# Designing a two-helix binder against hydroxyacylglutathione hydrolase

The target is hydroxyacylglutathione hydrolase from Paenibacillaceae, also known as glyoxalase II, an enzyme that helps cells detoxify methylglyoxal. The chain shown may be one domain of it.

Target sequence: MVLSLSEENRSGPYAGYEVIPLRVTWRHYINYSYLIIDRATGQAAVVDPAWEPETILAELDRQGAVLTSILLTHAHHDHVNLVGDLCSRFTGLAVYMMGRECDFYGFSAPGLHRLEDEDTLWIGATPVRCYLTPGHSAGGACYLLPDSLFSGDTIFIEGCGMCAGAGSDPDQLYHSVKRMQRLVPDDVRVYPGHSYGARPGQTMRYLKENNIYFQIESQEHFVRFRMRKNQTNLLSFK

The site lies toward the end of this chain. Its helices supply Y206, E209, N210, I212, Q215, H221, R224 and F225, and its loops add E158, the stretch from Y196 to A198, I216, and R228 through K238. Positive charge, polar groups and a small greasy patch around I212 and I216 sit close together.

The binder is a 78-residue minibinder that meets this surface with two helices. Helix 1 runs from D15, near target N230, to R32 and A33, near target N210 and G197. Helix 2 starts with Y45 at N210 and ends among R224 and K229.

Starting design: MDEREELKEMIKEVDKDEKKGDKLLQALIEFRADNPGDKEIRELYRELLKMIVEFFIGADELLEELEKRLEEEEEEEE

Structure prediction before any mutation:
């Protein structure tokens, strides 16, 4: 299902760019990819392109946008599996991933730019601040725009990413989540890689009231809760 | 039932309760998402989240203690 914003439902009153959520699926896998379209230039970025290349291409055409970059929150397969295809279709794409993520998982791509914490990149005239947020993966990224946060699997509307695979660390996740909770303004809309029920684009204010991990201040309790036994719905994305 | 078996049964019951709690948590998340503008549901959701976190923290601490005691009991019996 494609979750496109109408003109009446465009993200935020900050009007330098548009965010178009794309709910993409393959078998039982459900992800959100996002188009970010700079209004001044028509240049677009795609965040975590996965599963449905035709959905991404159709939306680019519908918007009259020119794809110039790929922003990767982390290297897990369900967030990167269209990078190769897109790079073959669009020459000169800039592909962004945290250098730490690239190193740990051996990720490579044509046009790869290795990010460091607090780097700034640009989608046309739109600035993007890049934050290193390890924990779900070794070197995941959150991308902060003027009124939007692309949080990948570090922060969901309802919770945070699991710490099950190689490179994961629930103590690092605690620090990453609390850092974003502190520095991201209340009116910023959050666009995660997955949903457990809530639509992407809820405000950080909403998360401060509704995200269960935001409610846990103690690092010990956060880690204990994240790593609790008998979790039954870890991959029951909506 | 000897002490080892009693400890194993207690662990089993706590594990079962955690599985039920996790299903409840997911149902609560979905219910909140289906009722985004309801002020009473928003307030109830906040209260229930707090209770659920406290339940899981306590249950996990209990599991840790029970498992520690089981290990000690098995070592004492050589």

The structures are modelled, and changes in binding are judged by how a structure prediction model rates the interface, not by experiment.

## Round 1: A33→H

This round places a histidine at A33, near the end of helix 1's contact surface. The variant scores below the current lead and is not kept. A33 is a small residue resting against target G197. H33 hydrogen-bonds to the backbone of G197 and touches A198, but elsewhere the binder's Q26 loses its hydrogen bond to the backbone of Y196, and I29 loses its contact with Y196. The larger side chain probably disturbs its neighbors more than its new bond repays.

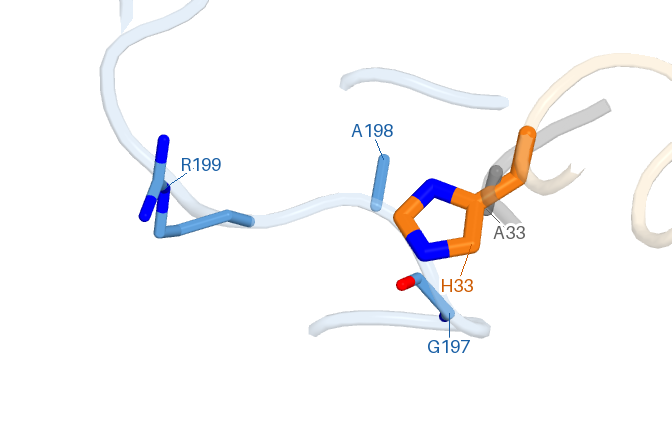
Close-up of A33→H, with the old side chain in gray, the new one in orange, and target residues G197, A198 and R199 in blue. In every panel, a dashed line is a polar contact in that particular model; some don't hold up in repeat predictions, and the text doesn't count them.

## Round 2: I29→H + R32→I

Two changes on helix 1 come together here, and the pair is expected to be a much weaker binder than the current lead, which stays as it was. I29 packs against target E158 and Y196; H29 keeps only E158. R32 packs on Y206 and hydrogen-bonds to N210, while I32 hardly reaches either. Isoleucine cannot hydrogen-bond through its side chain, which likely contributes, but the round cannot divide the blame between the two positions.

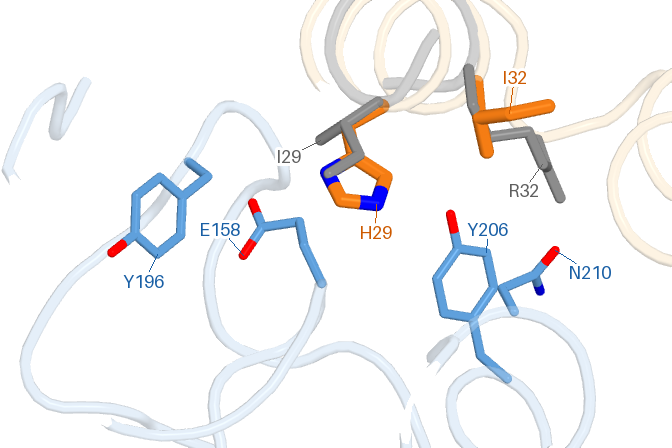
Close-up of I29→H and R32→I with target residues E158, Y196, Y206 and N210.

## Round 3: I29→L + E67→K

I29 changes to leucine on helix 1, and E67 to lysine far along helix 2. Together they score below the current lead, so neither is carried forward. L29 makes no lasting contact with the target, where I29 touched E158 and Y196. E67 had a salt bridge with target K229; K67 puts a second positive charge beside it, and the two should repel. R32 gains contacts with N210, yet the predicted result is still a loss, and the two changes remain unseparated.

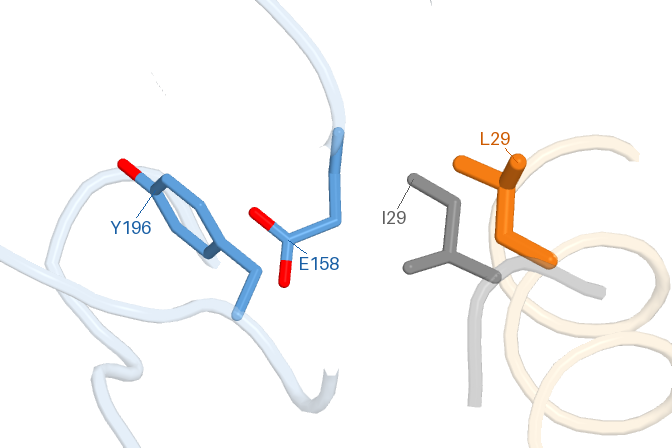
Close-up of I29→L with target residues E158 and Y196.

## Round 4: D22→V

D22, midway along helix 1, becomes valine. On its own, this change scores far below the current lead and is dropped. D22 forms a salt bridge with target R228, packs on Q231, and hydrogen-bonds to T232 and to the backbone of T232 and N233. V22 offers only a contact with L234. A neutral, greasy side chain can replace neither the charge nor the hydrogen bonds, which is the likely reason for the fall.

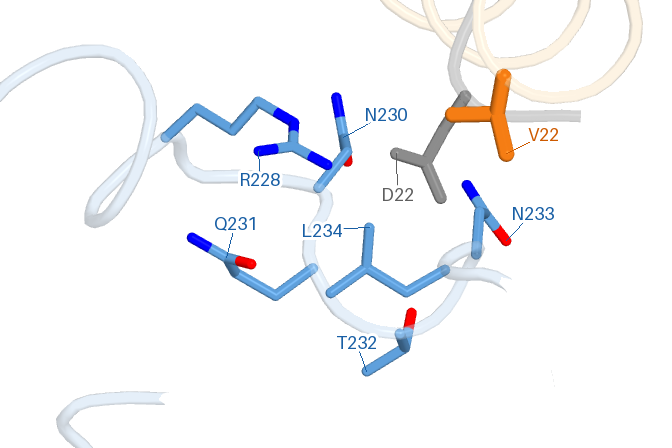
Close-up of D22→V with target residues R228, N230, Q231, T232, N233 and L234.

## Round 5: R32→M

R32 is changed alone, to methionine. The variant is predicted to bind far more weakly, and the current lead stands. R32's packing on target Y206 and its hydrogen bond to N210 both go, leaving M32 with a marginal touch on N210. Methionine is long but uncharged, so length alone does not seem to be enough here. Farther along helix 1, D15 and Q26 also lose contacts.

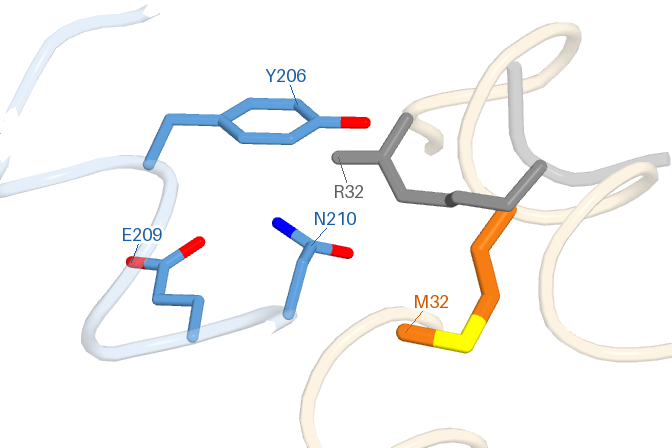
Close-up of R32→M with target residues Y206, E209 and N210.

## Round 6: D22→Y + D60→V

This round removes two acids, one from each helix. It scores far below the current lead and is rejected. D22 pairs with target R228 and D60 with R224, so both salt bridges are at stake. The model does not place this variant reliably, so its new contacts cannot be read. Losing two negative charges opposite two arginines is a plausible cause, though the share of each change is unknown.

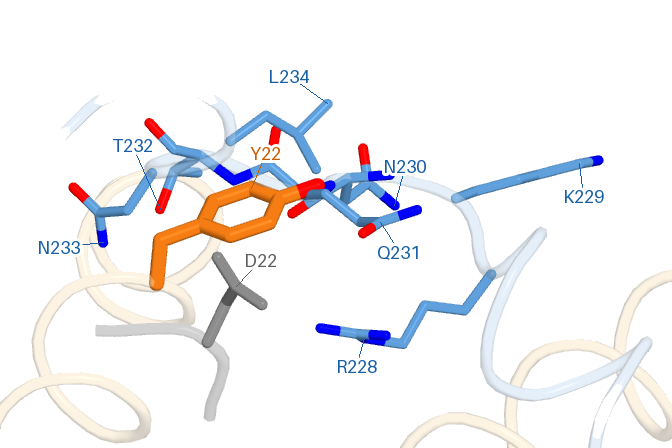
Close-up of D22→Y, laid onto the earlier design's pose, with target residues R228, K229, N230, Q231, T232, N233 and L234.

## Round 7: L49→R + V53→K

Two greasy residues on helix 2 become positively charged. The double change is expected to be a much weaker binder, and the current lead is unchanged. L49 packs on target I212, and V53 on I212 and I216. No trustworthy placement emerges for R49 or K53, but charged groups are poorly suited to a greasy patch, and that probably counts against the pair.

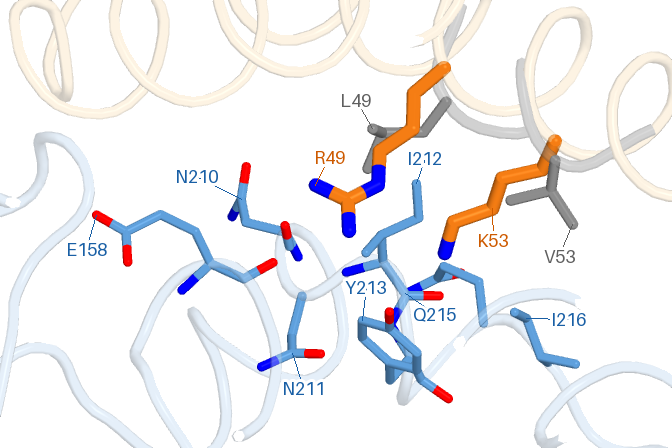
Close-up of L49→R and V53→K, laid onto the earlier design's pose, with target residues E158, N210, N211, I212, Y213, Q215 and I216.

## Round 8: I57→L

On helix 2, I57 becomes leucine, a side chain of the same size but different shape. This variant scores above the current lead and replaces it. The contacts do not explain why: I57 packs on target H221, R224 and F225, whereas L57 keeps only H221 and R224, and the neighboring D60 and E61 lose their packing on R224. The predicted gain is best taken as an observation without a clear cause.

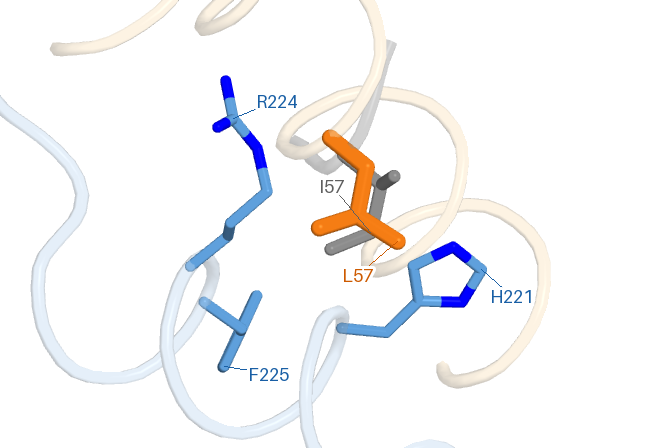
Close-up of I57→L with target residues H221, R224 and F225.

## Round 9: R32→V + L57→M

The new lead receives valine at R32 and methionine at L57. Its score drops far below the lead's, and both changes are discarded. The modelled placement is too uncertain to show what V32 or M57 touches. What is at risk is clearer: R32's contacts with target Y206 and N210, and L57's with H221 and R224. Valine is too short and nonpolar to stand in for arginine, a likely factor, but M57 is not tested separately.

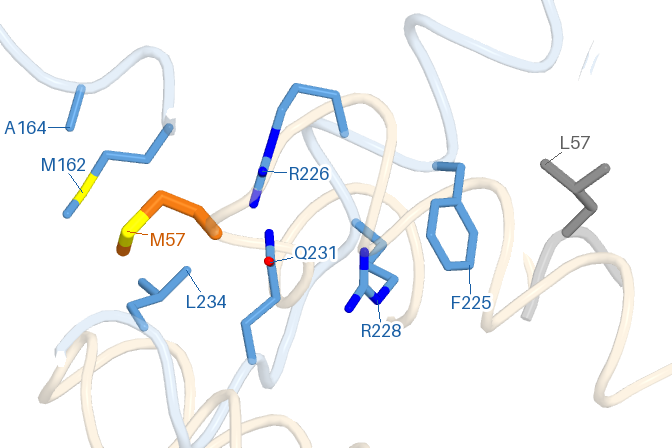
Close-up of L57→M, laid onto the earlier design's pose, with target residues M162, A164, F225, R226, R228, Q231 and L234.

## Round 10: R32→V + A33→K

Valine again takes the place of R32, this time beside lysine at A33. The pair is predicted to be a far weaker binder, so the current lead remains. A33 lies against target G197 and A198, next to R32's partners Y206 and N210. Again the variant has no dependable pose. Losing arginine's polar group may matter once more, but lysine at the tight neighboring position could be just as much to blame.

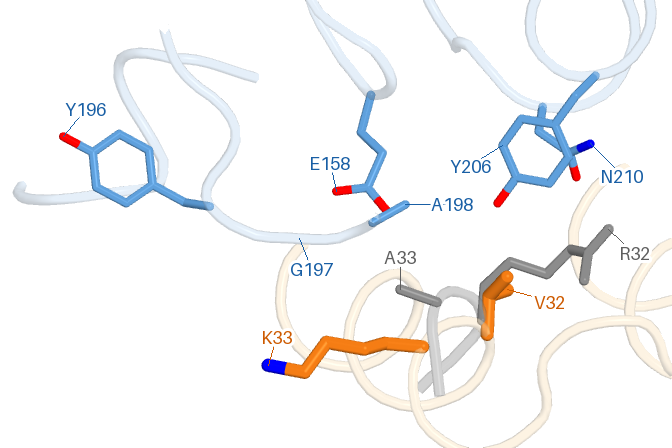
Close-up of R32→V and A33→K with target residues E158, Y196, G197, A198, Y206 and N210.

## Round 11: D15→Y

D15, at the early end of helix 1's contact surface, is changed to tyrosine. Alone, this change scores far below the current lead and is not adopted. D15 hydrogen-bonds to target N230 and packs against it. With Y15 the model no longer settles on a convincing pose, so the fate of that bond is unknown. Tyrosine's bulk is a possible culprit.

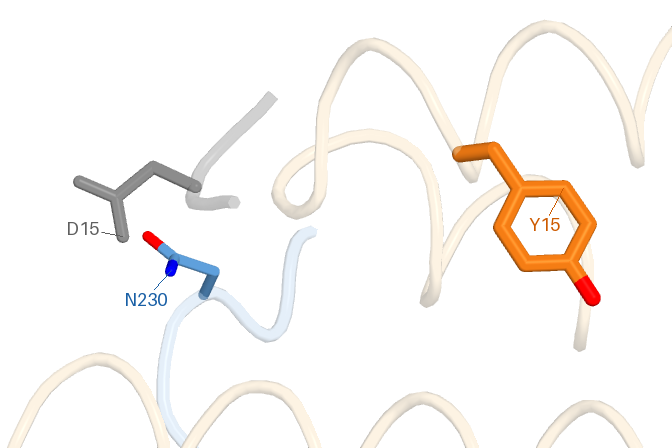
Close-up of D15→Y, laid onto the earlier design's pose, with target residue N230.

## Round 12: L57→T + L63→E

Both changes fall on helix 2, and together they are expected to weaken binding greatly; the current lead is kept. T57 still touches target H221 but loses R224, as its side chain is smaller and less greasy. E63 stays on K229 and adds a salt bridge, and E61 gains one with R224. Those extra charge pairs do not rescue the variant. On helix 1, D15, K19 and D22 each lose a contact.

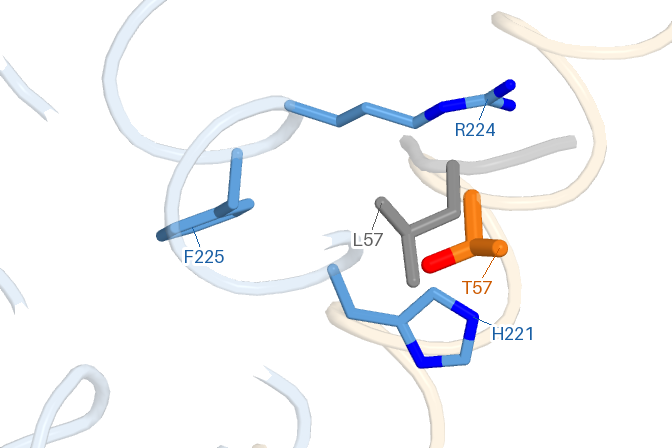
Close-up of L57→T with target residues H221, R224 and F225.

## Round 13: D15→S + L63→H

Serine replaces D15 and histidine replaces L63. The pair scores above the current lead, and both changes are carried forward. S15 keeps the hydrogen bond to target N230 but not the packing, while H63 still rests on K229. Nearby, D60 and E64 gain salt bridges with K229, which may help. The round does not show which change matters more.

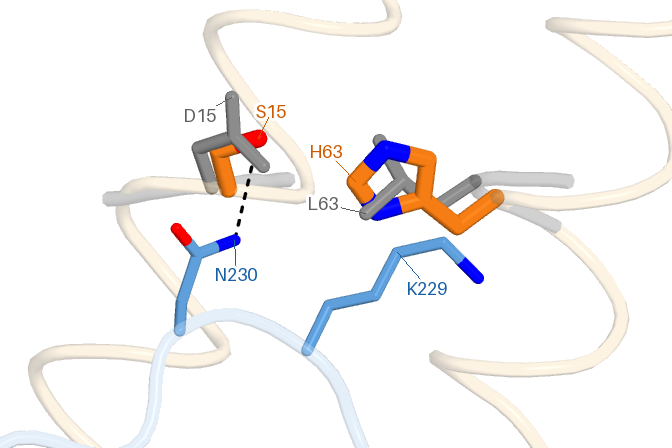
Close-up of D15→S and L63→H with target residues K229 and N230.

## Round 14: E18→H + Y45→V

Here E18 on helix 1 becomes histidine and Y45 on helix 2 becomes valine. The variant is predicted to be a weaker binder than the current lead and goes no further. E18's hydrogen bond to target N230 gives way to H18 packing on K229. Y45 packs on N210, but V45 has no stable contact, probably because it is much smaller. K19 and D22 also lose contacts, and the two changes cannot be judged apart.

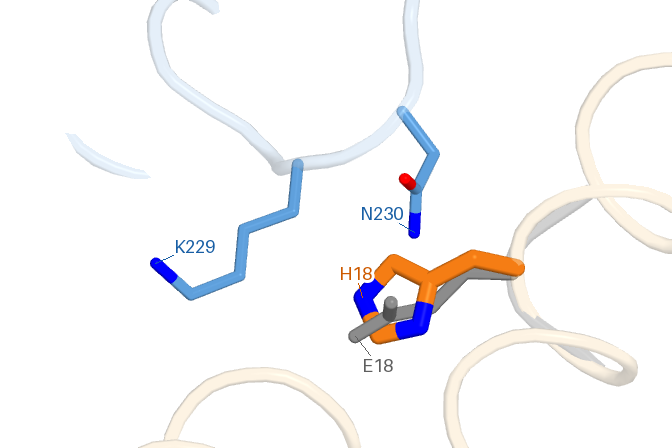
Close-up of E18→H with target residues K229 and N230.

## Round 15: E18→Q + V53→I

E18 becomes glutamine, and V53 gains a little greasy bulk as isoleucine. Together they score above the current lead and become part of it. Q18 keeps the hydrogen bond to target N230, and I53 keeps V53's packing on I212 and I216. L57 now reaches R224 and F225, and D60 packs on R224, although D60 and E64 give up their salt bridges with K229. Extra greasy surface at I53 may help, but credit belongs to the pair.

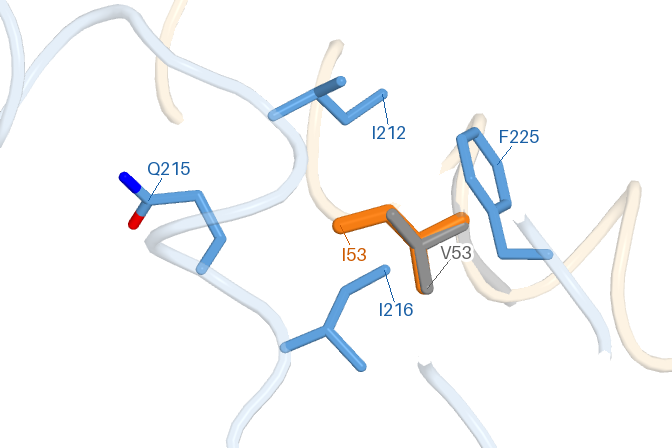
Close-up of V53→I with target residues I212, Q215, I216 and F225.

## The best design and what this target wants

The best design is the one from round 15, carrying D15→S, E18→Q, V53→I, I57→L and L63→H. It is predicted to be a far stronger binder than the starting design, with a confidently modelled interface.

Final design: MDEREELKEMIKEVSKDQKKGDKLLQALIEFRADNPGDKEIRELYRELLKMIIEFFLGADELHEELEKRLEEEEEEEE

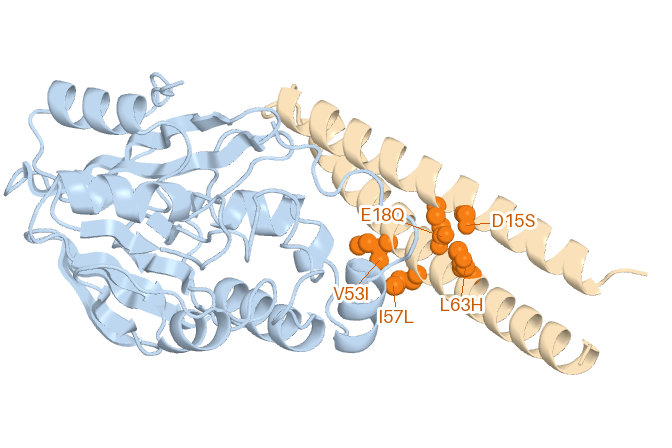
The whole final complex, with the target in pale blue, the binder in pale orange, and the side chains that differ from the start as orange spheres.

The predictions favor a binder that matches each part of this surface in kind. On helix 1, the clearest requirements are an acid at position 22, facing target R228 and the T232 to N233 stretch, and arginine at 32, facing Y206 and N210. Single changes at both cost dearly, and every other round touching them also fell. Position 33 is best left small beside G197: histidine alone did worse, and lysine failed in company. Isoleucine at 29 looks worth keeping against E158 and Y196, though its replacements were only tried in pairs.

Opposite N230, small or medium polar side chains are favored. Serine at 15 and glutamine at 18 both hold a hydrogen bond there, while tyrosine at 15 did badly; the gains came in pairs, so they are less certain.

Helix 2 should stay greasy at 49 and 53, over I212 and I216, and positive charge there is best avoided. Leucine at 57 is the best supported choice near H221, R224 and F225, even if the contacts do not say why. Acids at 60 and 64 suit R224, but an added charge pair is no guarantee, as glutamate at 63 showed alongside threonine at 57. Histidine at 63 and tyrosine at 45 are reasonable choices that still await testing on their own.